# Designing a nanobody against the Act acyl carrier protein

The target is the Act minimal PKS acyl carrier protein from Actinomycetes.

Target sequence: MAVITLHDLAGVLTECAGADEDVVLTSESLDVTFTDLGYDSLALLETAATVQQRYGVTLSDDEVSEITTPREFLDLVNQSAVQAA

Starting nanobody, numbered sequentially along the chain: DVQLVESGGGLVHPGGSLRLSCAASGRTDDLSMMGWFRQAPGKDREFVAAIGWLLGRIYYADSVQGRFTISRDNDKNSVYLQMNSLKPEDTAVYYCAALVMIVDDDLVHYEEYWGRGTQVTVSS

Modelled complex:
Amino acid sequence: MAVITLHDLAGVLTECAGADEDVVLTSESLDVTFTDLGYDSLALLETAATVQQRYGVTLSDDEVSEITTPREFLDLVNQSAVQAA
Amino acid sequence: DVQLVESGGGLVHPGGSLRLSCAASGRTDDLSMMGWFRQAPGKDREFVAAIGWLLGRIYYADSVQGRFTISRDNDKNSVYLQMNSLKPEDTAVYYCAALVMIVDDDLVHYEEYWGRGTQVTVSS
Repeated sequence: MAVITLHDLAGVLTECAGADEDVVLTSESLDVTFTDLGYDSLALLETAATVQQRYGVTLSDDEVSEITTPREFLDLVNQSAVQAA
Repeated sequence: DVQLVESGGGLVHPGGSLRLSCAASGRTDDLSMMGWFRQAPGKDREFVAAIGWLLGRIYYADSVQGRFTISRDNDKNSVYLQMNSLKPEDTAVYYCAALVMIVDDDLVHYEEYWGRGTQVTVSS
């Protein structure tokens, strides 16, 4: 499973959240909460479901509820993919 | 750079227990995951256990599930492996490993770091 990037996450957020404009995530937004970036919990839940399906990873509802920042999201998803080795 | 130092290895009888420790130092702000691999003589290095650094998600190899417990202490940048019900096939050099998230502009990749290893021997 390939490592997802900030660009990949931004794309899924755009698909699921219906953001006002194109979503751009950078190293500067890595530790900014999704709420502060303008996304509600429903958009985040849909994004998590889409990532699980698209990248073949499994995230529990409890884990998804703990995610607050793009860094936490990327780590959780990419860690799940790496452990398949 | 991250430096990893393992401790806690030794000789133990079958059915016994050992607790391994690994302390990380250096550039640890972006730790993503820490864990343990092992390598028996003449075999490939194999995954044992890992723990996600931020959210604490735990992973075990099937061969150790139910016998080994990984835990962490984020304040000490340390990871621990409690090894119970040890068997002769657990004999190996155990390596601490860490993944560090590197973000370069909008690109994400992971750098891996390894300790020197600590010997665990399970023998009558």

Nothing here was measured in a lab: both the structures and the effects of the mutations are computed predictions.

## CDR3 and CDR1

Problem: What does V103D, in CDR3, do to the starting design?

Solution: It is predicted to be beneficial. The starting nanobody has no reliable placement, whereas this candidate docks with D103 hydrogen-bonded to target S27, a bond valine's side chain cannot make. It becomes the working design.

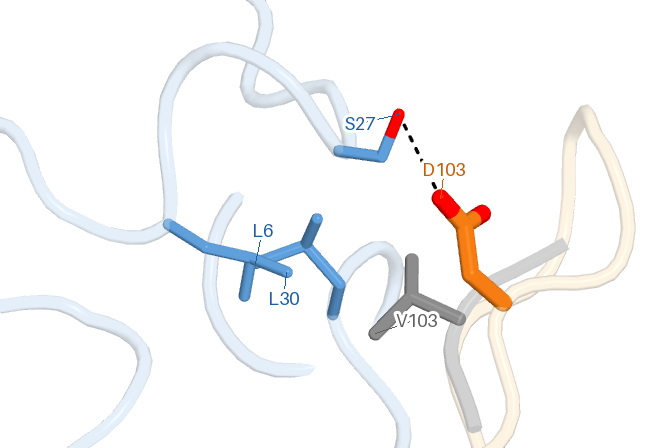
V103D near target L6, S27 and L30, with the old side chain gray, the new one orange and target residues blue. The close-ups each come from a single predicted structure, whose polar contacts are dashed; the description keeps to bonds found in a majority of the models.

Problem: How does Y110K, also in CDR3, compare?

Solution: The prediction is strongly deleterious. Y110 rests against target L74 and N78 and hydrogen-bonds to the side chain and backbone of D75. With lysine, the docking becomes uncertain, suggesting that a flexible, charged chain cannot replace the ring. Y110 stays.

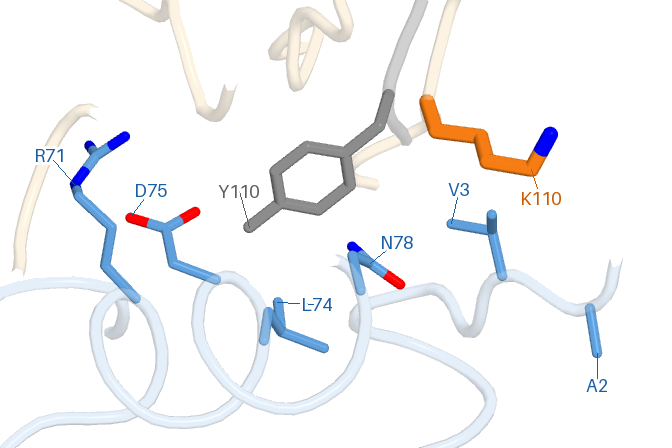
Y110K with target A2, V3, R71, L74, D75 and N78.

Problem: What follows from pairing M33L in CDR1 with L107D in CDR3?

Solution: The pair is predicted to be beneficial and joins the working design. L33 keeps methionine's packing against target Q79 and V82. Where L107 only lay against target T5, D107 also reaches H7 and hydrogen-bonds to T5 and the H7 backbone. Binder R57 and E112 gain contacts too. The new hydrogen bonds may help, but neither mutation is tested alone.

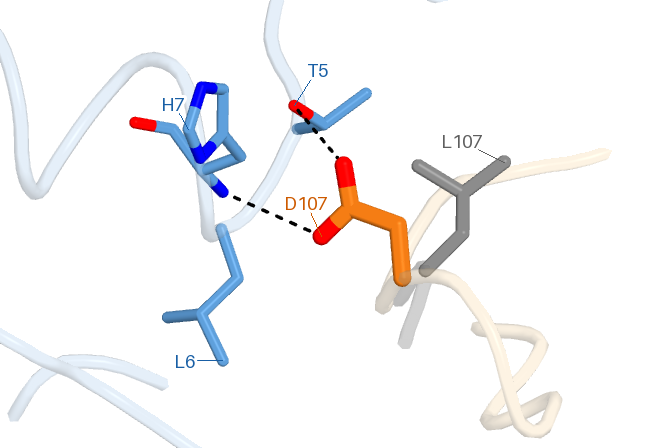
L107D with target T5, L6 and H7.

Problem: How does a candidate with D30N in CDR1 and Y110F in CDR3 fare?

Solution: It is predicted to be neutral and is not adopted. Binder residue 30 trades a salt bridge with target R71 for a hydrogen bond. F110 loses the bonds to target D75 but still meets L74 and N78, and adds A2. Unless the mutations offset each other, the ring matters more than its hydroxyl.

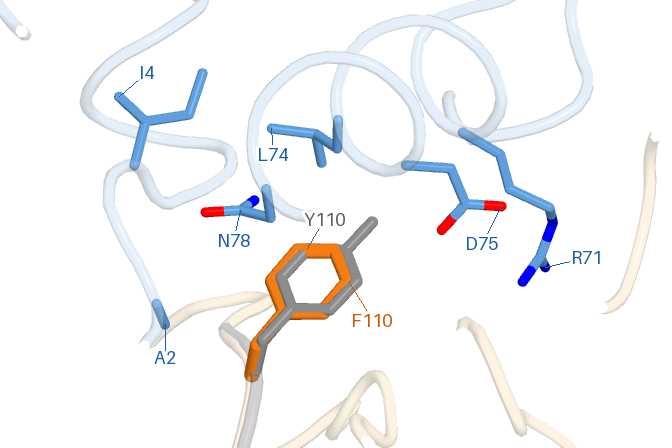
Y110F with target A2, I4, R71, L74, D75 and N78.

## CDR2 and its CDR3 neighbors

Problem: What is the effect of G52L in CDR2?

Solution: It is predicted to be deleterious, so glycine remains. G52 only grazes target Q79, while leucine presses against D75, L76 and Q79. Binder Y59 and Y110 gain hydrogen bonds, but binder S32 loses its bonds to Q79 and L33 leaves target V82. The added bulk probably displaces CDR1.

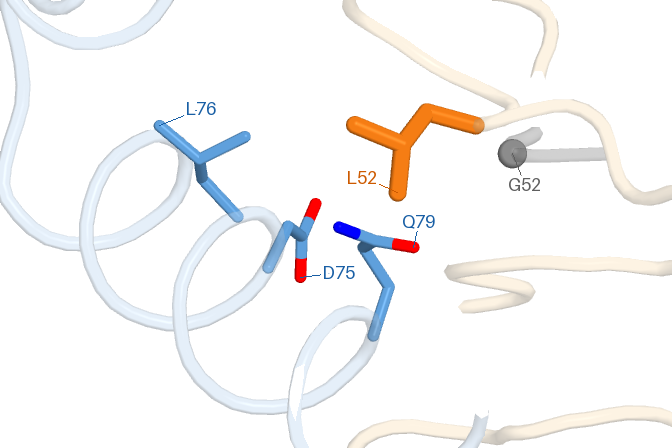
G52L with target D75, L76 and Q79.

Problem: What happens with V108F in CDR3?

Solution: A strongly deleterious effect is predicted. V108 nestles among target L6, S27 and L30 and shares a backbone hydrogen bond with L6. The phenylalanine candidate has no dependable pose, perhaps because the ring is too large for this site. Valine is kept.

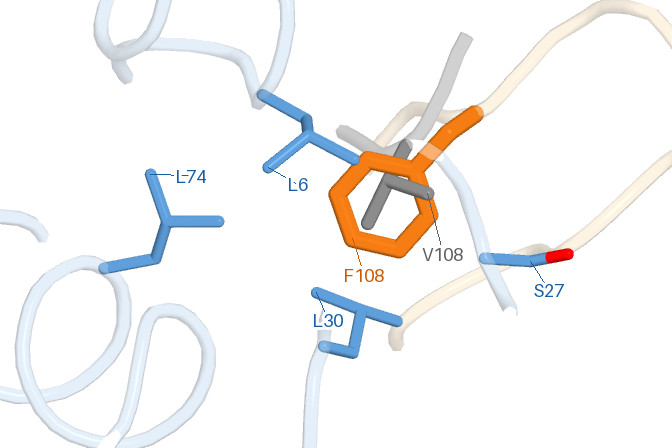
V108F with target L6, S27, L30 and L74.

Problem: Where does L55R, in CDR2, leave the design?

Solution: This mutation is predicted to be neutral and is set aside. Leucine hardly reaches target E72, whereas arginine forms a salt bridge with it. Binder R57, M101 and D107 lose contacts, however, which may cancel any gain from the charge pair.

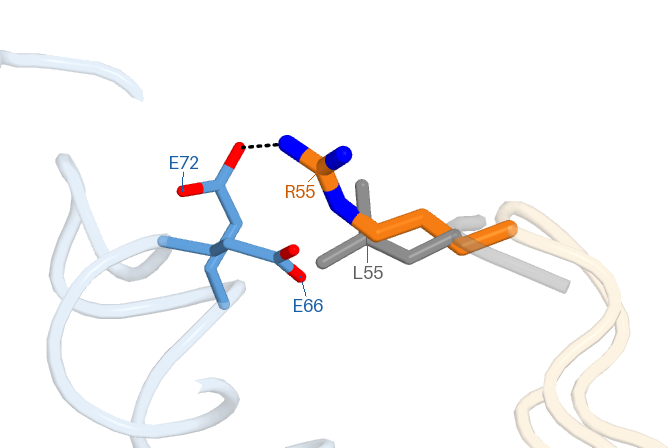
L55R with target E66 and E72.

Problem: What comes of L54F in CDR2 with L99G in CDR3?

Solution: Together they are predicted to be strongly deleterious, and both leucines stay. L54 lies against target E72, and L99 against N78, Q79 and V82. The candidate cannot be placed with confidence. Stripping away the L99 side chain is a plausible cause, but so is crowding by F54.

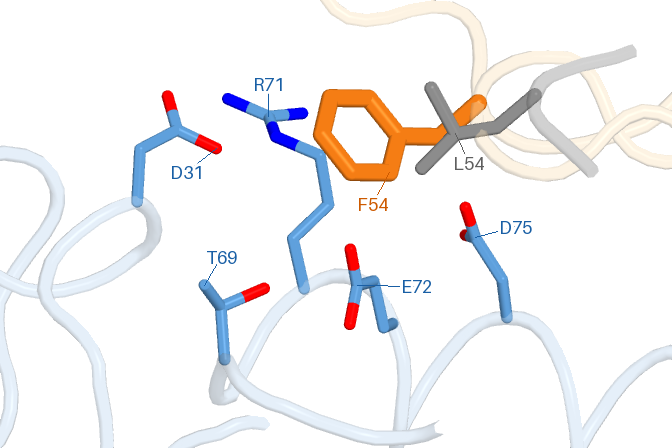
L54F with target D31, T69, R71, E72 and D75.

Problem: How does Y59Q in CDR2 perform alongside D107V and E112F in CDR3?

Solution: The trio is predicted to be deleterious and is dropped. Q59 replaces tyrosine's packing on target Q79 and Q83 with hydrogen bonds. F112 moves from target M1 to V82 and A85. V107 loses aspartate's hold on target T5 and H7, and binder R57 loses bonds to target E63 and E66. Any of these could contribute.

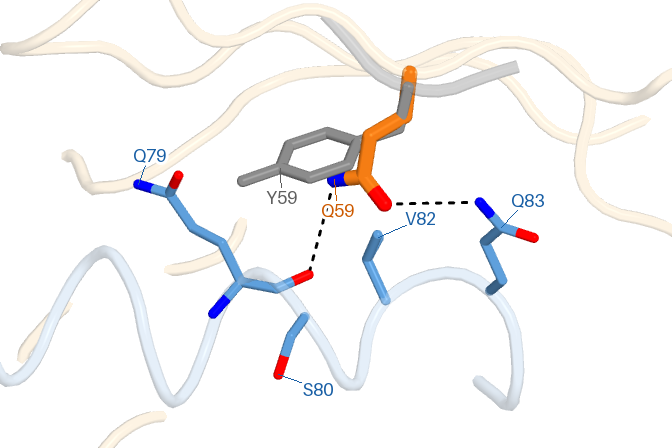
Y59Q with target Q79, S80, V82 and Q83.

Problem: What does L55G do in CDR2?

Solution: Glycine is predicted to be beneficial and enters the working design. Leucine's slight touch on target E72 disappears, and binder Y59 gains packing against target S80. Yet binder D30 loses its salt bridge to target R71, and binder R57 and M101 also lose contacts. These changes do not explain the gain, though glycine may let the loop bend more favorably.

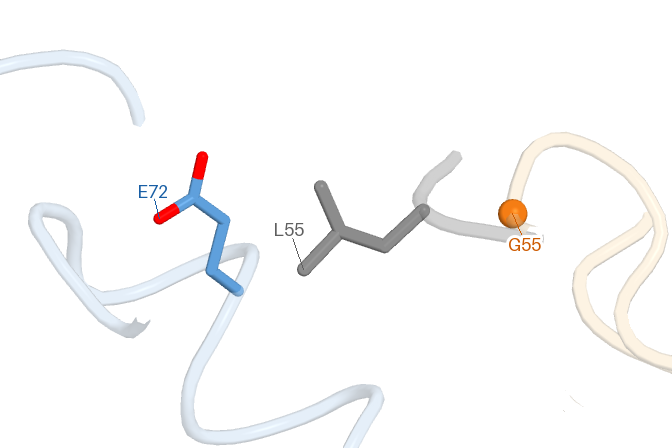
L55G with target E72.

## Along the CDR3 loop

Problem: What is the result of D105G?

Solution: It is predicted to be beneficial and is carried forward. Neither residue makes lasting target contact at this stage. Next door, the binder's D106 backbone gains a hydrogen bond to target H7, and D107 gains bonds to the H7 side chain and L6 backbone. Glycine may help these neighbors settle, or remove an unfavorable charge near an acidic target.

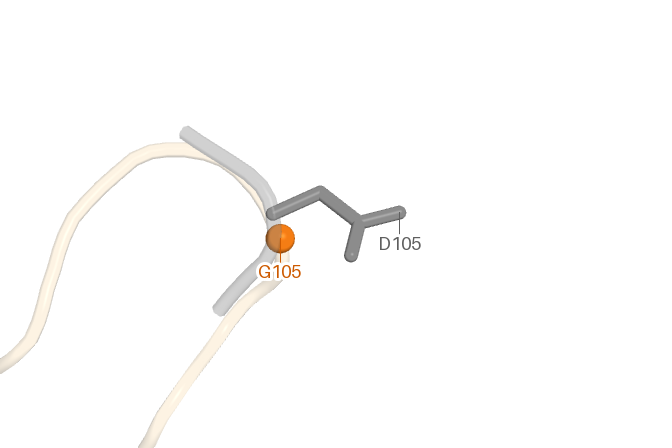
D105G, with no target residue close enough to be drawn.

Problem: How does H109S compare with the working design?

Solution: The prediction is deleterious, and histidine stays. H109 leans on target T5, which the shorter serine scarcely reaches, and binder E112 loses its packing against target M1. Serine probably leaves the target's N-terminal stretch less well covered.

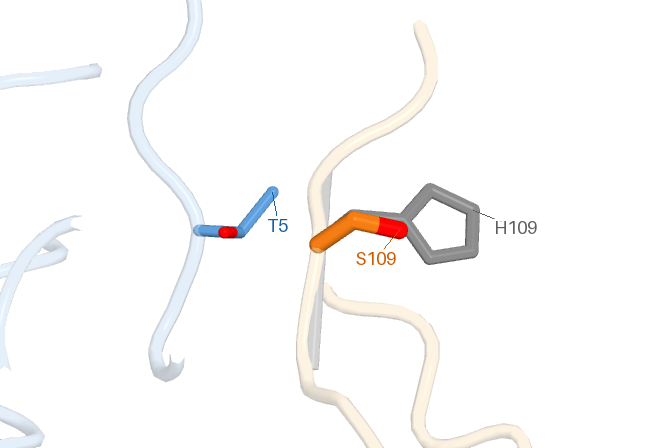
H109S with target T5.

Problem: What do D106S, D107Y and V108M do together?

Solution: They are predicted to be strongly deleterious and are discarded. The original residues hydrogen-bond along target T5, L6 and H7, with V108 tucked beside target L30. After the change, no convincing pose emerges. Larger side chains at 107 and 108 may disrupt this close fit, although the individual effects cannot be separated.

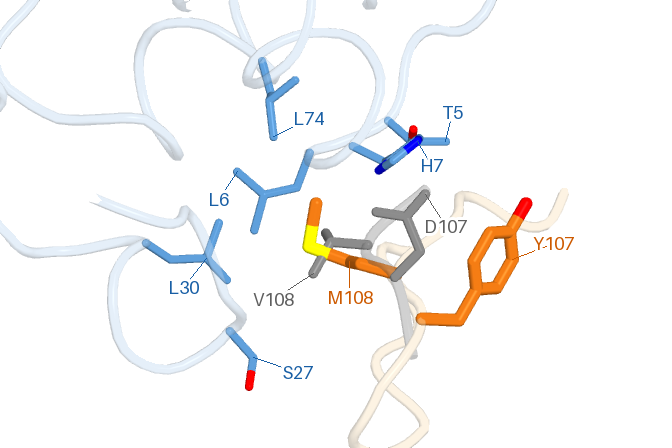
V108M and D107Y with target T5, L6, H7, S27, L30 and L74.

Problem: What about D103L combined with D107H?

Solution: This candidate is predicted to be strongly deleterious, so both aspartates remain. L103 exchanges the hydrogen bond to target S27 for packing against target L30. H107 merely brushes target T5, losing aspartate's bonds to T5, L6 and H7, and binder D106 shifts from target H7 to T26. Nonpolar contact apparently fails to repay the lost hydrogen bonds.

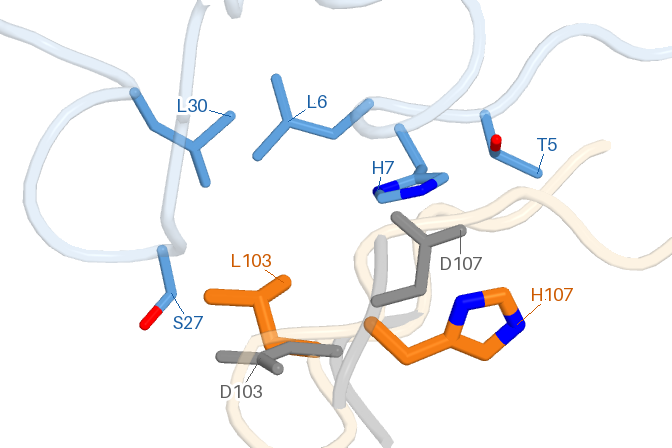
D107H and D103L with target T5, L6, H7, S27 and L30.

Problem: What effect does Y110I have?

Solution: Isoleucine is predicted to be deleterious and is not kept. It touches target V3 and N78 but gives up tyrosine's packing against L74 and bonds to D75. Binder L99 also leaves target N78, while binder D30, R57 and M101 gain contacts. Alongside the lysine and phenylalanine candidates, this suggests that position 110 needs an aromatic ring, not just hydrophobicity.

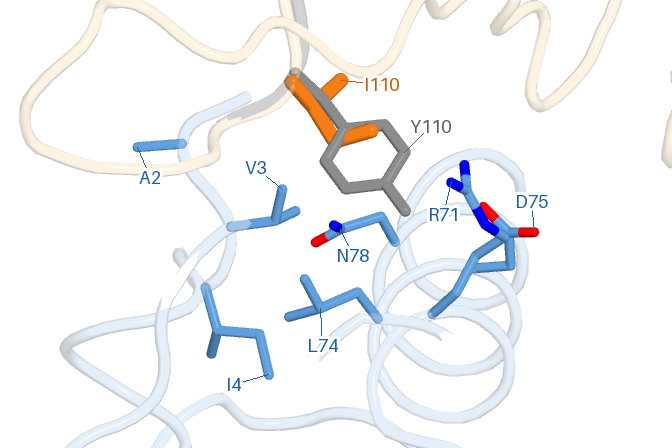
Y110I with target A2, V3, I4, R71, L74, D75 and N78.

Problem: How does the combination of V100I, H109S and E112L fare?

Solution: It is predicted to be beneficial and becomes the working design. Residue 100 makes no persistent target contact before or after. S109 only skims target V3 and T5, and L112 lies against target M1, as glutamate did. Binder L99 gains target V82 and V108 gains target L74, while binder F47, M101 and D106 lose contacts. Since H109S alone is predicted to be deleterious, the benefit presumably depends on one or both of its partners.

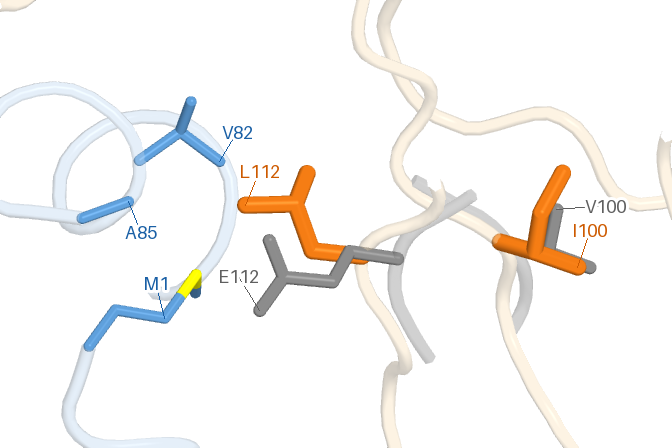
E112L and V100I with target M1, V82 and A85.

## The whole interface

This last candidate is the best overall, with a confidently predicted interface and a large computed improvement over the start. It carries M33L, L55G, V100I, V103D, D105G, L107D, H109S and E112L.

Final sequence: DVQLVESGGGLVHPGGSLRLSCAASGRTDDLSLMGWFRQAPGKDREFVAAIGWLGGRIYYADSVQGRFTISRDNDKNSVYLQMNSLKPEDTAVYYCAALIMIDDGDDVSYELYWGRGTQVTVSS

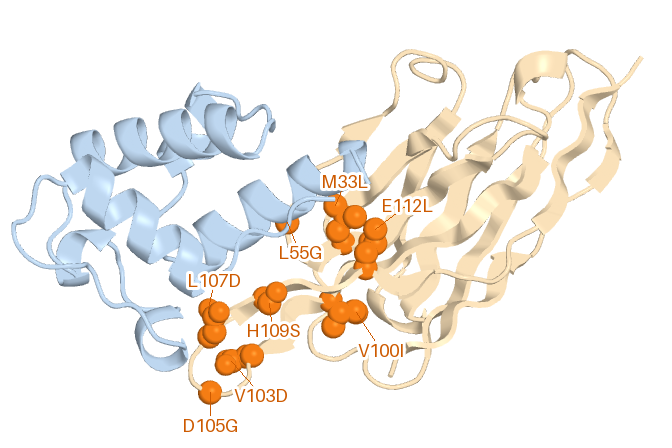
The final complex, with the target pale blue, the binder pale orange and side chains that differ from the start as orange spheres.

The predictions favor a binder that holds two neighboring surfaces. At the target's N-terminal stretch and the patch around S27, CDR3 needs a small hydrogen-bond acceptor, D107, for target L6 and H7, and a compact hydrophobic residue, V108, between target L6, L30 and L74. The binder backbone at 105 and 106 bonds to target S27. D103 is favored over valine, although its early bond to S27 is absent from the final model.

On the target's C-terminal helix, the predictions favor an aromatic residue at binder position 110, against L74, D75 and N78. Binder S32 and R57 hydrogen-bond to target Q79, while L33, L99, Y59 and framework F37 and F47 supply aliphatic and aromatic packing along the helix and its end.

Glycine is favored at binder positions 52, 55 and 105. The changes to avoid are extra bulk at 52 or 108, lysine or isoleucine at 110, and serine at 109 on its own. Replacing D107 or L99 also looks risky, though those losses appear only in combinations.